The target is a DUF1871 family protein from Bacteroides.

Target sequence: MIKNEVITEIRTILIKDWDPLGIGANLNLGDEYDGYIGSIIHILMYSPSIESIISLLKKIEDEDMGIENTNTKYLYPIATKLMKIGEKFHI

Starting minibinder sequence: RSRPERSANALLPIVKRRLRRHFGDDVGDRIFDAVFDFVEREGAAAPPERRDEAYEELADILRFILDQIPLLAAAYHAATGIPPPPQ

All structures and binding outcomes here are computed predictions, not measurements.

The first mutant is R18M. Binder Arg18, in helix 1, forms salt bridges with target Asp31 and Glu32, hydrogen-bonds to the Asn28 backbone and rests against Leu29 and Glu32. In silico, R18M should lower affinity for the target. Methionine lies against target Asn28 and Leu29 but makes none of the polar contacts, which likely explains the loss at this acidic patch. The starting sequence remains the working design.

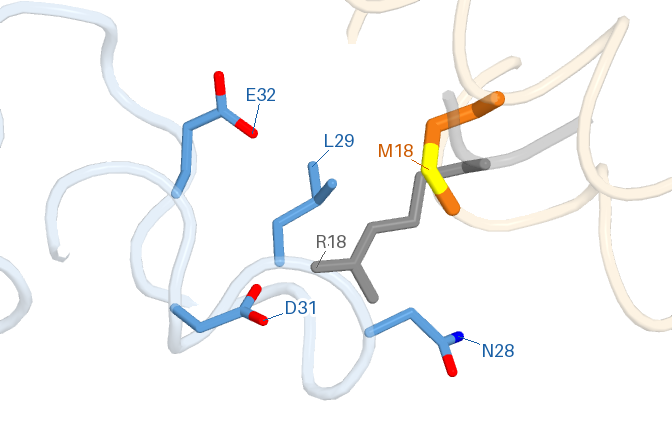
R18M beside target Asn28, Leu29, Asp31 and Glu32, with the old side chain gray, the new one orange and target residues blue. Dashes in these pictures mark polar contacts in a single prediction; a bond that most other predictions lack is treated as absent in the text.

I14V shortens a helix 1 side chain that sits against target Glu32. For I14V, the model expects binding to rise sharply. Valine still touches Glu32, while binder Arg6 now meets target Ile67 and hydrogen-bonds to its backbone, and binder Arg21 forms a salt bridge with target Asp31. The smaller residue may let the helix settle more favorably. I14V enters the working design.

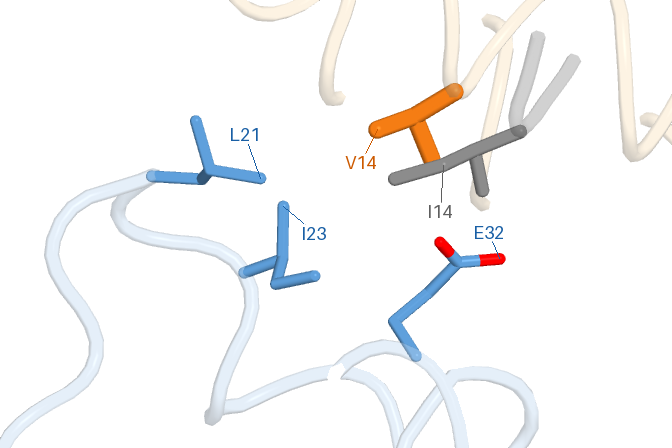
I14V with target Leu21, Ile23 and Glu32.

R6Q replaces the helix 1 arginine that touches target Ile67 and bonds to its backbone. Flagging R6Q — predicted to be tighter than the working design. Glutamine stays against Ile67 but hydrogen-bonds to the backbone of target Glu68. Binder Arg3 also bonds there, releasing target Asn69. The shorter, neutral amide, able to both donate and accept hydrogen bonds, may suit this loop better. R6Q is carried forward.

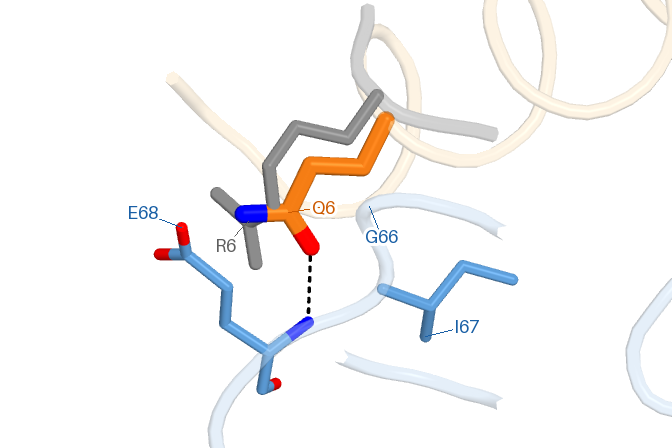
R6Q with target Gly66, Ile67 and Glu68.

V14N+D67L alters binder Val14, which rests on target Glu32, and Asp67 in helix 3, which hydrogen-bonds to target Asn26. Here's my read on the prediction for V14N+D67L: probably a large loss in affinity. The binder cannot be placed reliably, so there are no new contacts to interpret. Asparagine makes a nonpolar contact site polar, and leucine cannot form aspartate's hydrogen bond, so either change or both could be responsible. Neither is kept.

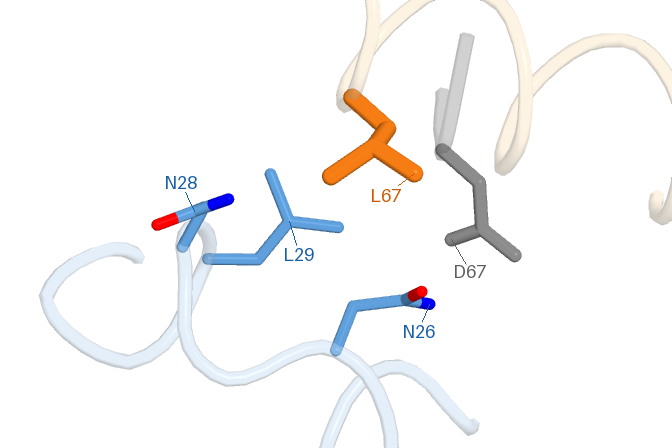
The D67L change with target Asn26, Asn28 and Leu29.

Q6Y puts an aromatic ring where binder Gln6 touches target Ile67 and bonds to the Glu68 backbone. In silico, Q6Y should lower affinity substantially. Tyrosine lies against target Gly66 instead, and binder Ala10 loses contact with target Ile67, although binder Arg18 gains packing against target Glu32. The ring probably fits this loop poorly and cannot stand in for glutamine's hydrogen bond. Gln6 stays.

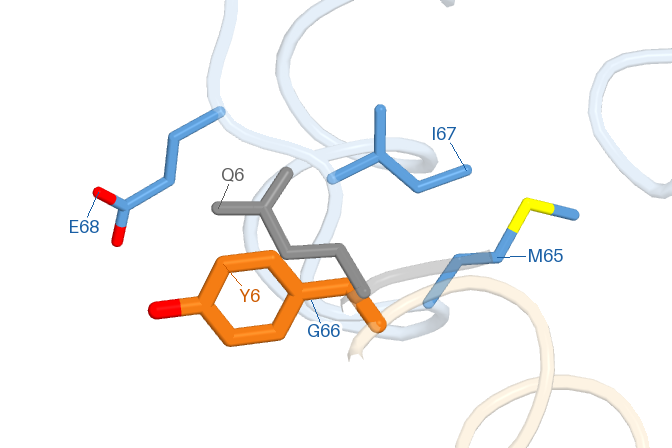
Q6Y with target Met65, Gly66, Ile67 and Glu68.

R21S replaces the helix 1 arginine that pairs with target Asp31. For R21S, the model expects binding to hold. Serine has no lasting contact with the target, which suggests that the salt bridge contributes little, perhaps because binder Arg18 already engages the same aspartate. The working design keeps Arg21.

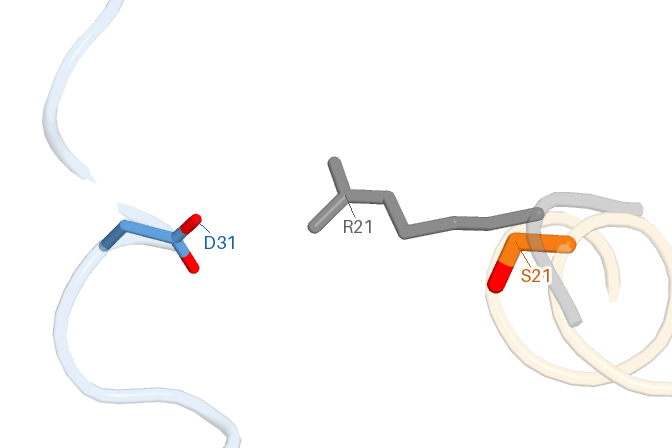
R21S with target Asp31.

R1S+S7I changes Arg1, in the binder's N-terminal loop, and Ser7, in helix 1. Neither touches the target consistently. Flagging R1S+S7I — modelled as tighter than the working design. Ser1 remains free, while Ile7 settles against target Ile67, and binder Arg3 gives up its contacts with Ile67 and the Glu68 backbone. The new hydrophobic pairing is a plausible source of the gain, but the changes are not tested separately. Both are carried forward.

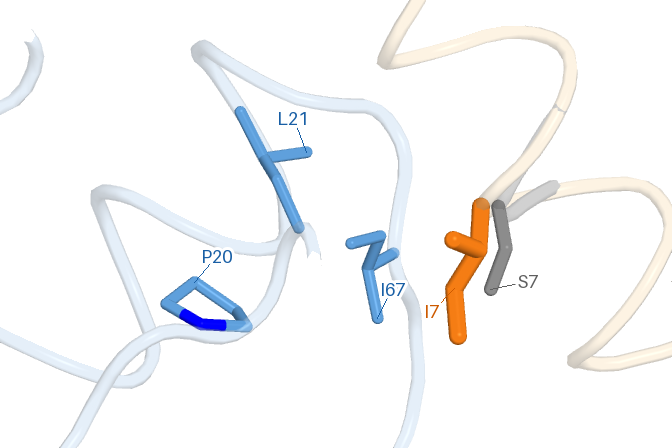
The S7I change with target Pro20, Leu21 and Ile67.

E42R reverses a charge in helix 2, where binder Glu42 has no stable target partner. My read on the computed result for E42R: probably no real difference in affinity. Arginine finds no partner either, and the position is likely too far from the interface for its charge to matter. Glu42 stays.

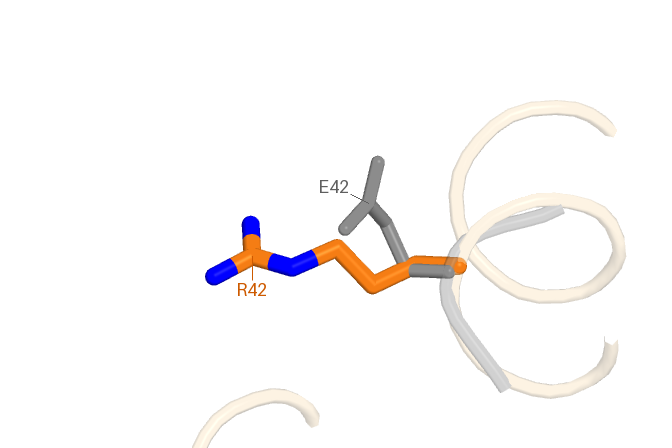
E42R, with no target residue near enough to be drawn.

Q6R+R18H changes two sites in helix 1. Binder Gln6 touches target Ile67 and Glu68 and bonds to the Glu68 backbone. Binder Arg18 pairs with target Asp31 and Glu32, bonds to the Asn28 backbone and rests on Leu29. In silico, Q6R+R18H should lower affinity for the target. Arg6 lies against target Gly66 and Ile67 and bonds to the Ile67 backbone, while His18 keeps Leu29 and hydrogen-bonds to Glu32, without salt bridges. Binder Arg3 loses a hydrogen bond to target Thr70, and binder Asp67 gains packing against target Asn26. The earlier single changes at positions 6 and 18 suggest that both may contribute to the loss. Neither is kept.

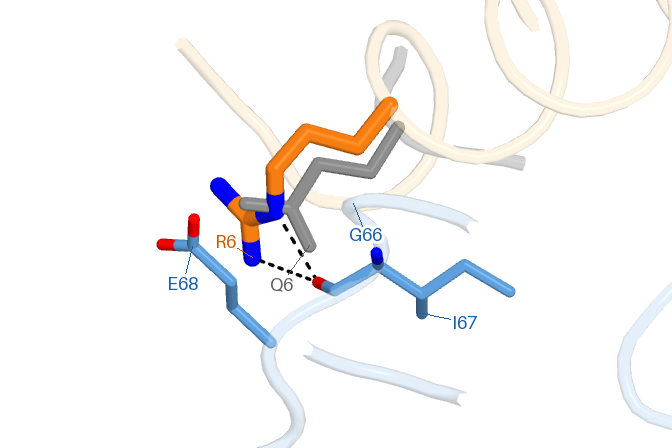
The Q6R change with target Gly66, Ile67 and Glu68.

R3T shortens the residue near the start of helix 1 that hydrogen-bonds to target Thr70. For R3T, the model expects binding to fall. Threonine makes no persistent contact. Binder Ser2 now touches target Ile67, but binder Ile7 no longer does, and binder Gln6 loses its packing against target Glu68. Arginine's reach may help hold this end of the helix against the loop. Arg3 stays.

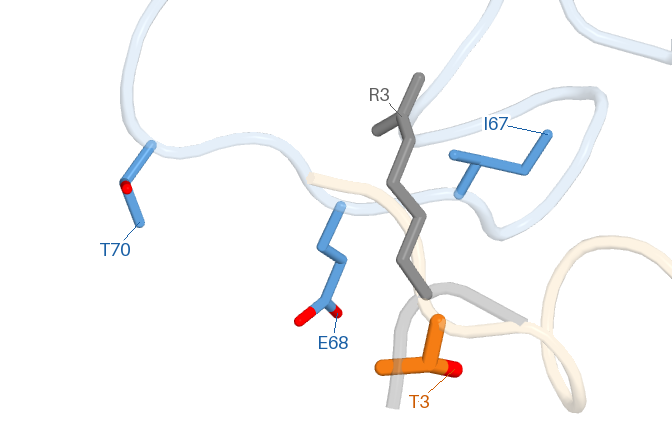
R3T with target Ile67, Glu68 and Thr70.

R63Y is in helix 3, where binder Arg63 hydrogen-bonds to the backbones of target Leu21 and Gly22 and lies against Gly22. Flagging R63Y — predicted to be indistinguishable from the working design. Tyrosine retains the Leu21 bond and the Gly22 packing, but not the Gly22 bond. Binder Arg3 switches from target Thr70 to Asn69, and packing is gained between binder Arg18 and target Glu32 but lost between binder Gln6 and target Glu68. A large hydrogen-bond donor seems sufficient at position 63, charged or not. The working design keeps Arg63.

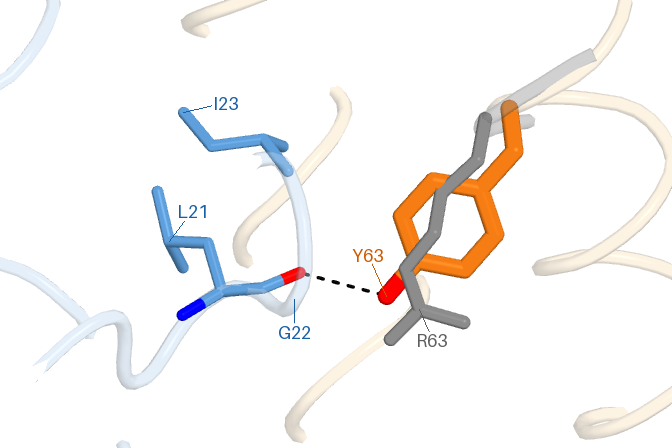
R63Y with target Leu21, Gly22 and Ile23.

L11V trims a helix 1 leucine that only grazes target Leu21 and Ile23. Here's my read on the modelled L11V: probably no real difference in affinity. Valine just brushes Leu21, and binder Arg18 adds packing against target Glu32. Leucine apparently has little contact to lose. The change is not adopted.

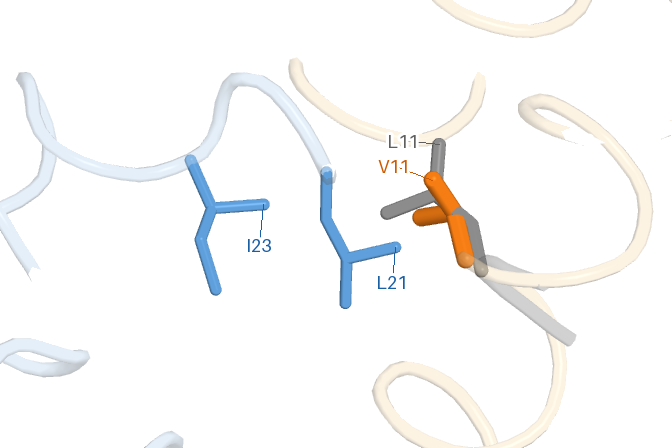
L11V with target Leu21 and Ile23.

R21K keeps the positive charge of binder Arg21, which in the current working design only skims target Asp31. In silico, R21K should not alter affinity for the target. Lysine forms no lasting contact, consistent with the serine result and with a peripheral role for this position. Arg21 stays.

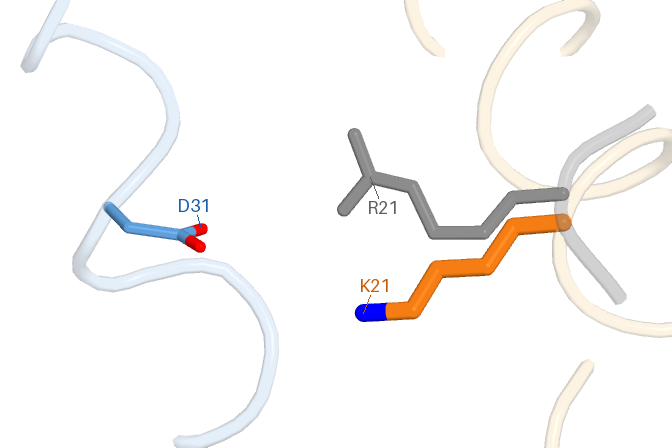
R21K with target Asp31.

L11I moves the branch point of binder Leu11, at the fringe of target Leu21 and Ile23. For L11I, the model expects binding to hold. Isoleucine makes fuller contact with target Leu21, though seemingly not enough to matter. The position appears to tolerate different aliphatic shapes, and the working design keeps Leu11.

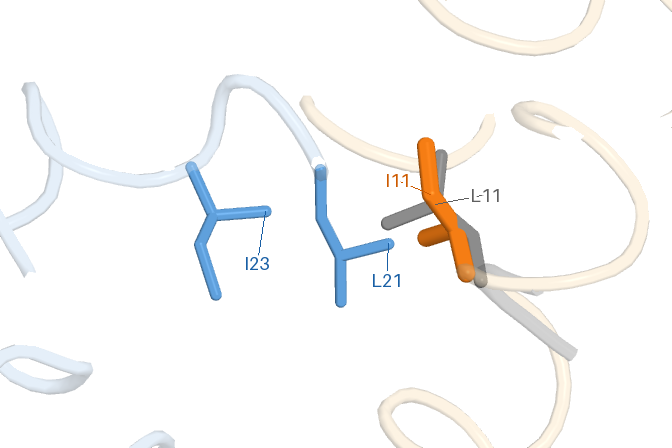
L11I with target Leu21 and Ile23.

V14A cuts back the binder valine that rests against target Glu32. Flagging V14A — predicted to be much looser than the working design. Alanine hardly reaches Glu32, and binder Gln6 loses its packing against target Glu68. Binder Leu11, Arg63 and Asp67 gain packing against target Leu21, Ile23 and Asn26, respectively, without making up the loss. Since isoleucine also fares far worse than valine, the site probably demands a close match in size. Val14 stays.

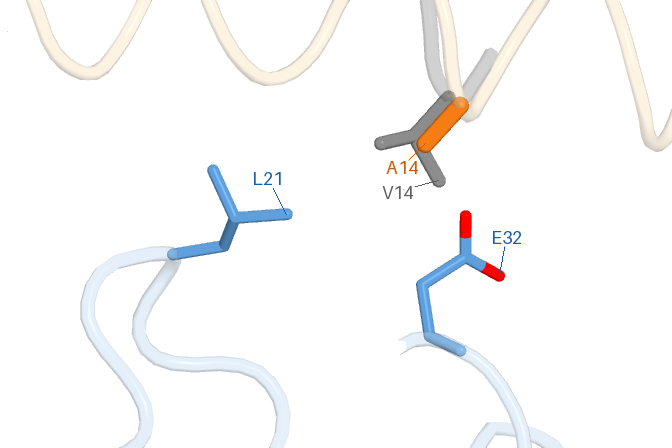
V14A with target Leu21 and Glu32.

V14N, now alone, places an amide where binder Val14 meets target Glu32. My read on the prediction for V14N: probably a loss in affinity. Asparagine hydrogen-bonds to Glu32, but binder Arg18 loses its links to target Asn28 and Asp31, and binder Arg3 releases target Thr70. Binder Leu11 and Arg63 gain packing against target Leu21 and Ile23, and binder Asp67 bonds to target Asn28. Asparagine is near valine in size, but its polarity may disturb the neighboring Arg18 network. The larger loss with V14N+D67L hints that D67L has its own cost, though the working designs differ. Val14 is retained.

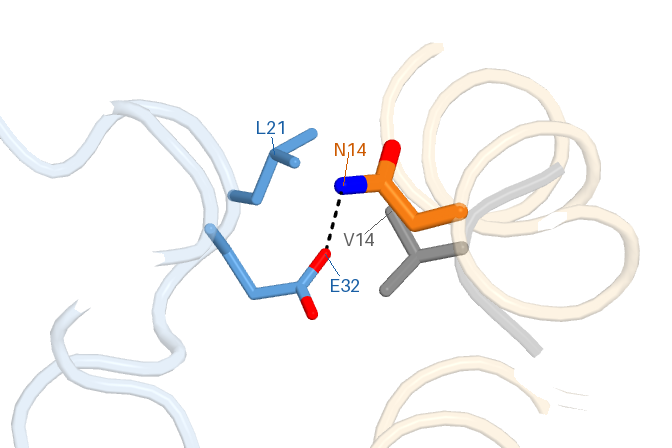
V14N with target Leu21 and Glu32.

The best design in the series carries R1S+R6Q+S7I+I14V. It is predicted to bind far more tightly than the starting sequence, and its interface is modelled with confidence.

Final sequence: SSRPEQIANALLPVVKRRLRRHFGDDVGDRIFDAVFDFVEREGAAAPPERRDEAYEELADILRFILDQIPLLAAAYHAATGIPPPPQ

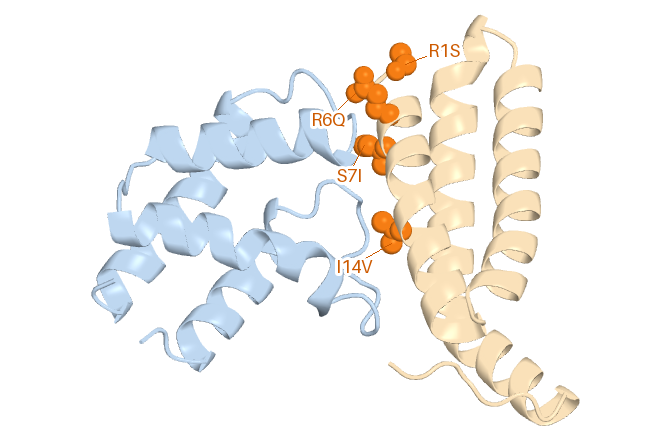
The whole final complex, with the target pale blue, the binder pale orange and the side chains that differ from the start as orange spheres.

The predictions favor a binder whose helix 1 spans two regions of the target. At the acidic patch around target Asp31 and Glu32, they favor arginine at binder position 18, where it combines salt bridges with a backbone hydrogen bond, and valine at position 14, a nonpolar side chain of closely matched size. Along target Met65 to Thr70, they favor binder Gln6 and Arg3 for hydrogen bonding. Binder Ile7 adds hydrophobic contact with target Ile67, although its benefit is seen only together with R1S.

In helix 3, binder position 63 accepts arginine or tyrosine to bond to the target backbone, and Asp67 supplies a polar partner for target Asn26. Binder Ala10 against target Met65 and Ile67, binder Arg17 paired with target Glu32, and binder Leu66 against target Leu29 complete the modelled interface, but are never varied. The changes tried at binder positions 11, 21 and 42 make little predicted difference.

The predictions argue against alanine, isoleucine or asparagine at binder position 14, tyrosine or arginine at position 6, removing the charge at position 18, and shortening Arg3 to threonine.